Researcher: The target is a bacterial Transposase Tn5 dimerisation domain-containing protein, and the site is a largely helical surface with adjoining loops.

The target sequence is MAIDIVIAWQIFHLTKLGREVPDVPCTVFFEEAEWKALVSYKTQSPILTEQAPSLHEAIHMVASLGGSLGRSGDGVPGTKSMRVGLQCLEDITAMWKIMKSDSISNNPLILS

The starting minibinder, 64 residues long, is MKEKIKEIIKLAGEFMEEIMKEYKKVRELPSKDKEERVKAAKKLHKNSNKKARKLFEEIEEILD

Here is the predicted structure of the unmutated complex.
Amino acid sequence: MAIDIVIAWQIFHLTKLGREVPDVPCTVFFEEAEWKALVSYKTQSPILTEQAPSLHEAIHMVASLGGSLGRSGDGVPGTKSMRVGLQCLEDITAMWKIMKSDSISNNPLILS
Amino acid sequence: MKEKIKEIIKLAGEFMEEIMKEYKKVRELPSKDKEERVKAAKKLHKNSNKKARKLFEEIEEILD
């Protein structure tokens, strides 16, 4: 129950925030590991730009993870797609952090 | 159980009313001041999550 209500809140808040400020960087909602994991997975590339995607772009990427089949250019993603997408992102982010930890051991200046 | 559910609905309603006011403040910021809009959105995100966590704790206490 606690996990379900937290996920419901996240979907509502993310969707509403995306409507209010679609053009701001997604970093207002997503942590660095989350948005980097999201972009890396969607592009199938470990190479990332320094600039985070907009909140609008990130929301559509999350919906895509959740199986959004139709691309409505002006529509908001459905709640089911967002729920599944956010759950998937949590797993992808966890793997990203593990992979980053291995990369950190190969980089002697990790605390700068 | 009926009393607990009514209390939860009331708490959730008050939470939603407060949060909707916060979204309105961000919406009313001028679009040309992107840096200020980003700062306000980050503050809203932090504050709204803090309020949501508090609400979830209150609900959990009501339900034991």

How do they meet?

Modeller: All structures and binding outcomes here are computed predictions, not measurements. Two binder helices surround the target's Trp9 and His13, while two binder arginines pair with its Glu20 and Asp23. Each candidate carries binder mutations and is compared with the parent sequence, the best design so far.

Researcher: What does S48Y+N49F do in helix 2?

Modeller: It ranks worse. Binder Ser48 and Asn49 originally hydrogen-bond to target His13 and Trp9. The new tyrosine bonds to the Trp9 backbone instead, and the phenylalanine rests against target Gln10. Binder Phe15, Ile19 and Ala52 lose Trp9, though Leu55 gains it, suggesting that the added bulk disturbs the fit.

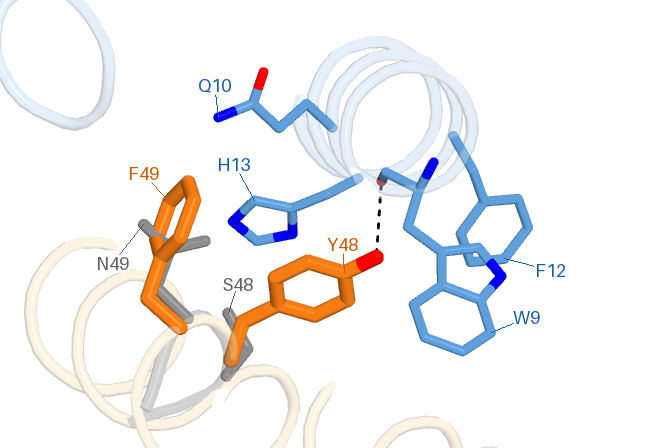
S48Y+N49F, with old side chains gray, new ones orange, and target Trp9, Gln10 and His13 blue. Here and below, any dashes link polar atoms that lie close in one sampled model; only those that persist from model to model count as bonds in the text.

Researcher: And R27E+L63M, one in each helix?

Modeller: This underperforms in silico. Reversing the charge trades a salt bridge with target Glu20 for one with Lys16, leaving two acids close together. The new methionine loses hold of target Met1, and the hydrogen bonds from binder Ser48 and Asn49 disappear.

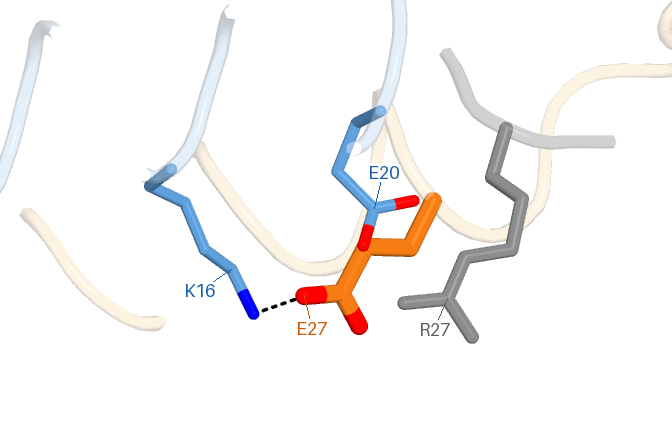
R27E beside target Lys16 and Glu20.

Researcher: What about I19L+R27S in helix 1?

Modeller: It ranks worse. Leucine still contacts target Trp9, but serine only grazes Glu20 and cannot form a salt bridge. That loss may matter, as may the vanished bond between binder Asn49 and target Trp9.

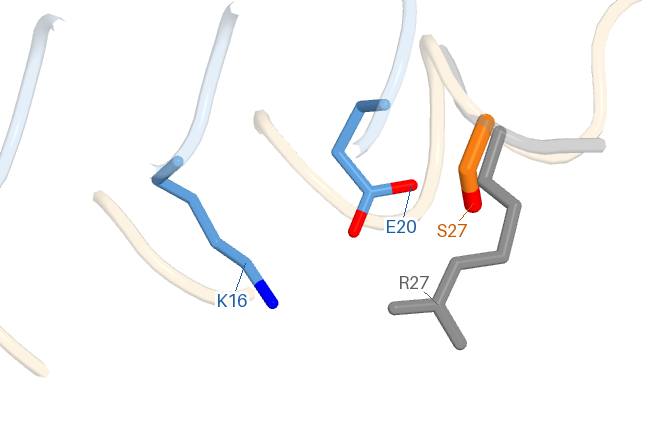
R27S with target Lys16 and Glu20.

Researcher: How does F15D+M20Y+H45Y fare?

Modeller: Far worse, with no reliable placement on the target. In the parent sequence, Phe15 touches target Trp9, Met20 touches target Lys16, and His45 bonds to target His13 while resting against Val28 and Phe29. Burying an acid or crowding the histidine's site could each be costly.

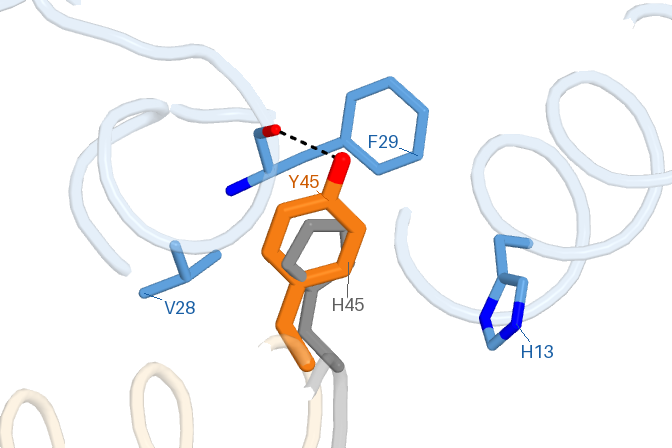
H45Y among target His13, Val28 and Phe29.

Researcher: What happens with M20I+Y23H in helix 1?

Modeller: The candidate ranks worse. Isoleucine gives up methionine's contact with target Lys16. Histidine keeps tyrosine's bond to target His13 and adds one to Glu20, but loses Phe12. Binder Ser48 and Asn49 also lose their bonds, so the gain apparently falls short of the losses.

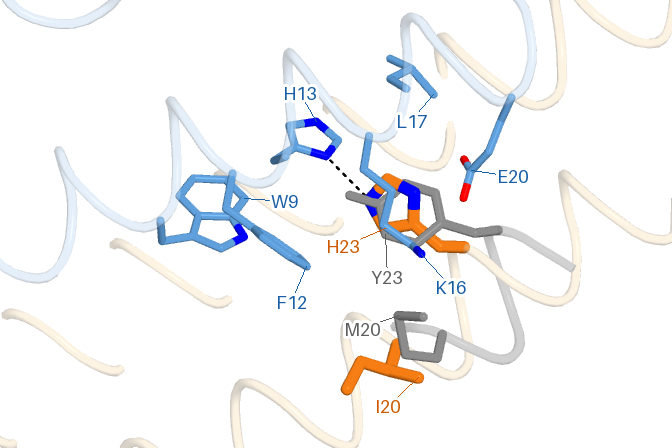
M20I+Y23H near target Phe12, His13, Lys16 and Glu20.

Researcher: And Y23E+F56H, across both helices?

Modeller: It ranks far worse, and its bound arrangement is uncertain. Binder Tyr23 normally covers target Phe12, His13 and Lys16, while binder Phe56 covers target Ile5, Val6 and Trp9. More polar replacements probably suit those surfaces poorly.

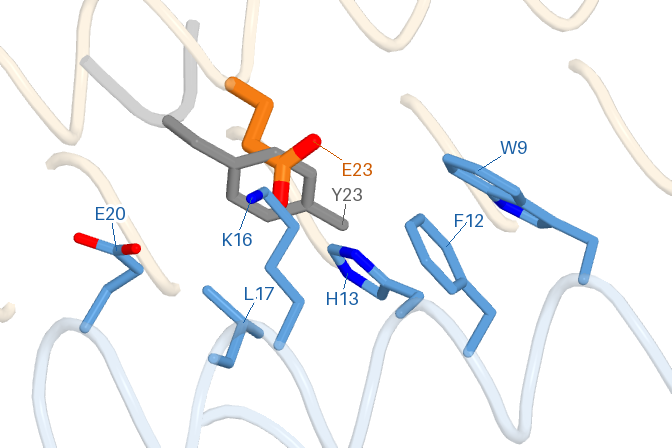
Y23E with target Phe12, His13 and Lys16.

Researcher: What of Y23E+L63I?

Modeller: This also underperforms badly in silico, with no dependable pose. Binder Leu63 originally touches target Met1, and isoleucine is a mild substitute. Suspicion therefore falls on exchanging the tyrosine ring for a charge, although that mutation is not isolated.

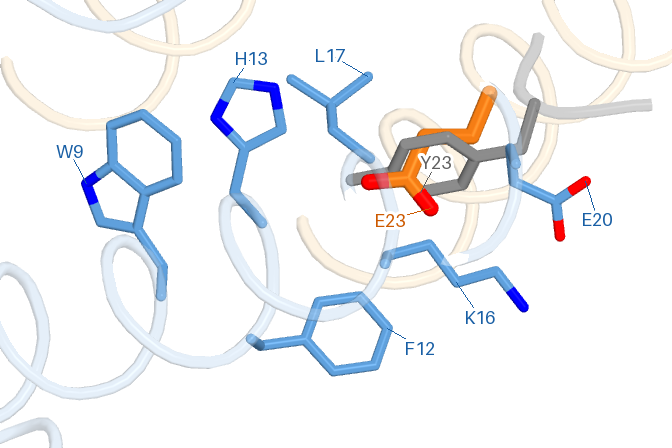
Y23E facing target His13, Lys16 and Glu20.

Researcher: How does R27I+N49S compare?

Modeller: It ranks worse. Isoleucine touches target Glu20 without pairing with its charge, and serine seems too short to keep asparagine's bond to target Trp9. Binder Phe56 also shifts from target Ile5 and Trp9 toward Ala2 and Ile3.

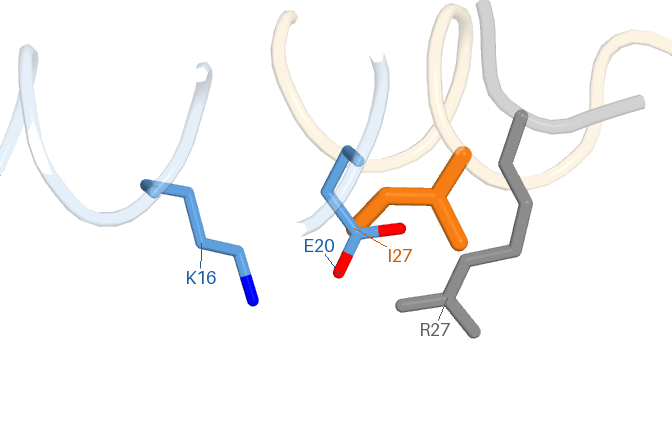
R27I next to target Lys16 and Glu20.

Researcher: And I19F+L44I, one per helix?

Modeller: That ranks far worse, with no trustworthy pose. In the parent sequence, Ile19 lies against target Trp9, and Leu44 just brushes target His13 and Leu17. Both replacements remain hydrophobic, so shape may be the problem.

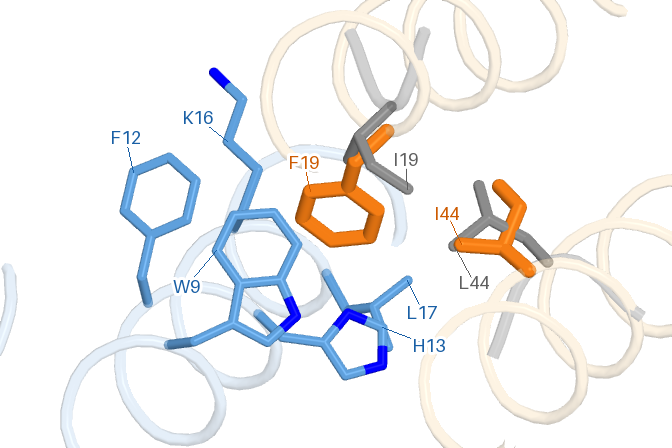
I19F+L44I around target Trp9, His13 and Leu17.

Researcher: What comes of Y23E+A41G+A52F?

Modeller: It underperforms heavily in silico, and its position is unresolved. Besides removing the tyrosine, it changes the helix 2 alanines that sit against target Val28 and Trp9. Glycine may loosen the helix, and phenylalanine may not fit.

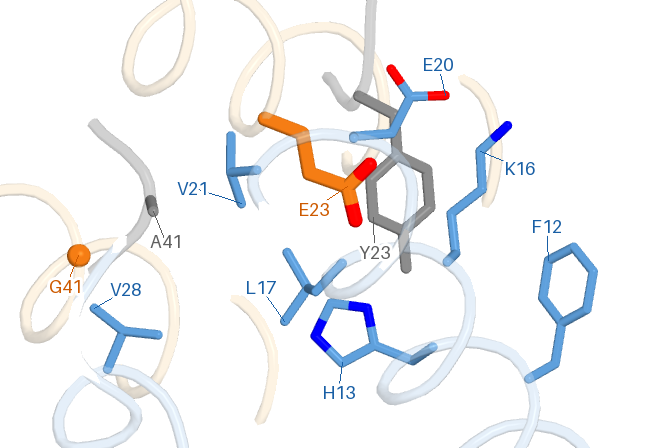
Y23E+A41G with target Phe12, His13 and Val28.

Researcher: What about M1P+S31K+V38T, in loops and helix 2?

Modeller: It ranks better and becomes the parent sequence. Proline, like the methionine it replaces, makes no lasting target contact. Lysine reaches target Glu20 only faintly, and threonine touches target Val24 as valine does. These contacts do not explain the gain.

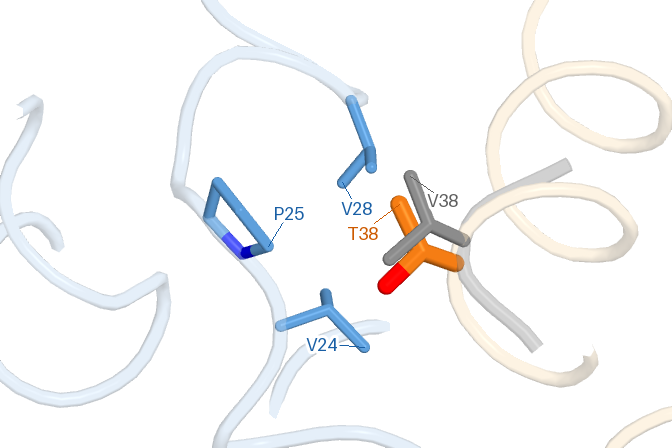
V38T beside target Val24, Pro25 and Val28.

Researcher: How does K34M+R53Y, in helix 2, do on that background?

Modeller: It outperforms the parent sequence in silico, and both mutations carry forward. Methionine exchanges lysine's bond to the target Asp23 backbone for packing against Asp23 and Val24. Where arginine has no stable partner, tyrosine lies against target Val6 and hydrogen-bonds to Gln10, which suits a ring with a polar tip. Either could supply the benefit. Binder Tyr23 also gains target Leu17, while binder Thr38 and Leu63 release target Val24 and Met1.

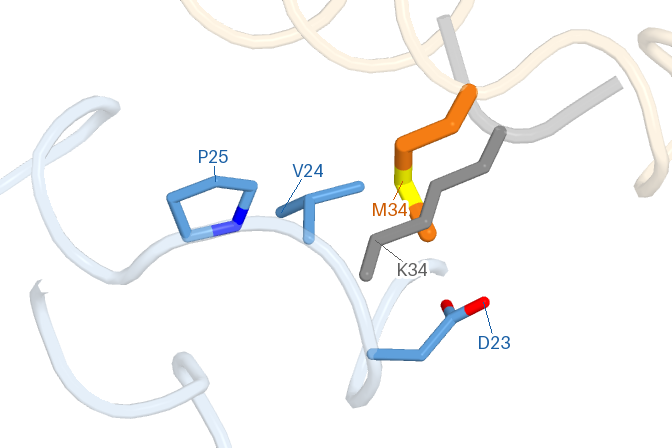
K34M alongside target Asp23, Val24 and Pro25.

Researcher: And N49T+I62L, also in helix 2?

Modeller: This ranks worse. Threonine hardly reaches target Trp9, losing asparagine's hydrogen bond, and binder Tyr23 loses target Phe12. Binder position 62 stays off the interface, so the change at 49 seems the likelier cause.

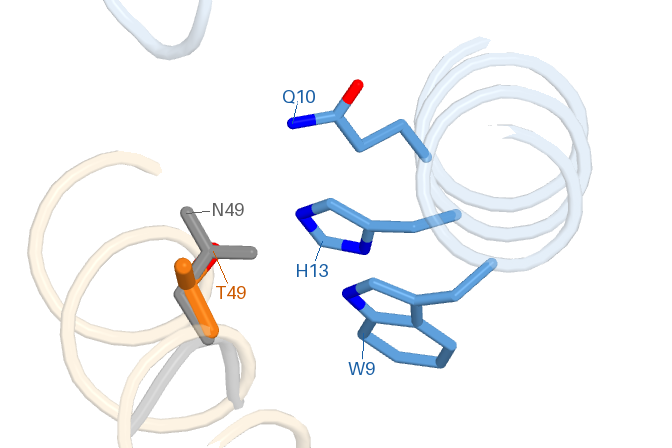
N49T near target Trp9, Gln10 and His13.

Researcher: What does R27G+N49T give?

Modeller: It underperforms in silico. Threonine does pack against target Trp9 here, but still without the hydrogen bond, and binder Ser48 loses its contact with that ring. Glycine also removes the salt bridge to target Glu20.

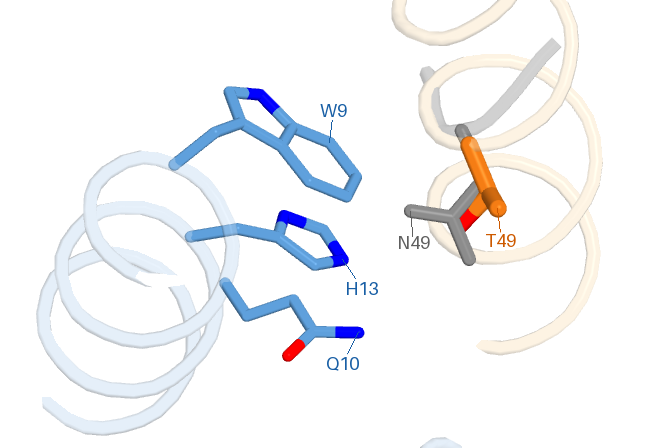
N49T with target Trp9, Gln10 and His13.

Researcher: How about V26M+Y53H+E57F?

Modeller: It ranks far worse. In helix 1, methionine reaches target Leu17, Glu20 and Val21, where valine only skims Val21. However, histidine loses tyrosine's contacts with target Val6 and Gln10, and binder Tyr23 loses target Phe12. Binder position 57 remains unengaged. The losses plausibly outweigh the added packing.

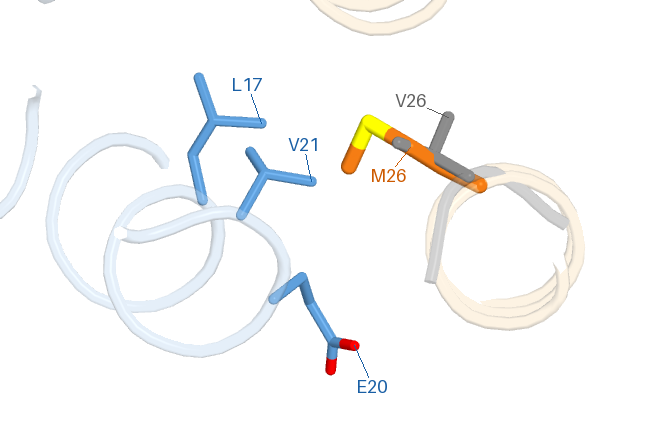
V26M beside target Leu17, Glu20 and Val21.

Researcher: And A41F+L44R in helix 2?

Modeller: Far worse than the parent sequence, with no credible placement. A large ring replaces the alanine against target Val28, and a long, charged side chain replaces the leucine near target His13 and Leu17. Crowding is a reasonable guess.

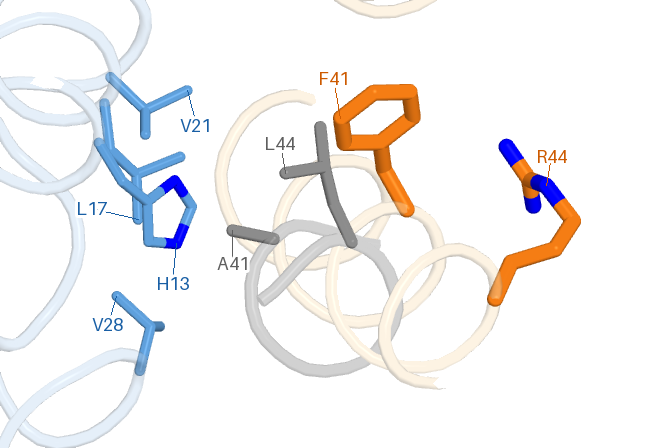
A41F+L44R laid onto the parent sequence's pose, with target His13, Leu17, Val21 and Val28.

Researcher: Which design ranks best overall?

Modeller: The one carrying M1P+S31K+K34M+V38T+R53Y, which ranks far better than the start and has a confidently predicted interface.

Its sequence is PKEKIKEIIKLAGEFMEEIMKEYKKVRELPKKDMEERTKAAKKLHKNSNKKAYKLFEEIEEILD

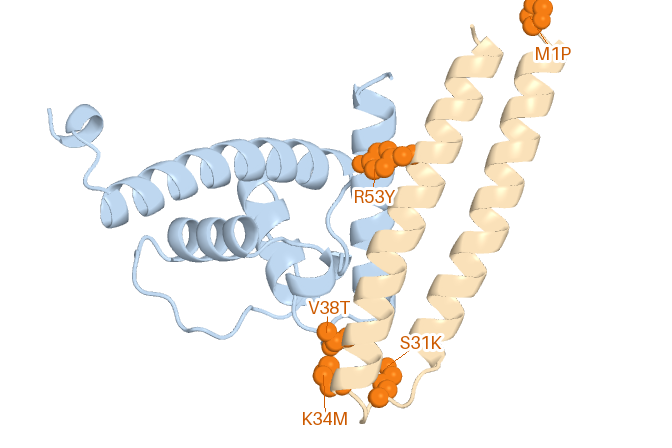
The final complex, with the target pale blue, the binder pale orange and mutated side chains as orange spheres.

Researcher: So what does this target want from a binder?

Modeller: Every candidate combines mutations, so individual roles are inferred. The predictions favor hydrophobic binder residues Phe15, Ile19, Ala52 and Phe56 around target Trp9, with binder Asn49 hydrogen-bonding to it. They also favor binder Tyr23 and His45, rings that both pack and bond to target His13.

At the edges, they favor binder Arg27 and Arg37 opposite target Glu20 and Asp23, binder Met34 against the target's loop, and binder Tyr53 spanning target Val6 and Gln10. They disfavor candidates that put acids at binder positions 15 or 23, add bulk at 41, 48 or 52, or give up the binder's Arg27 salt bridge or Asn49 hydrogen bond.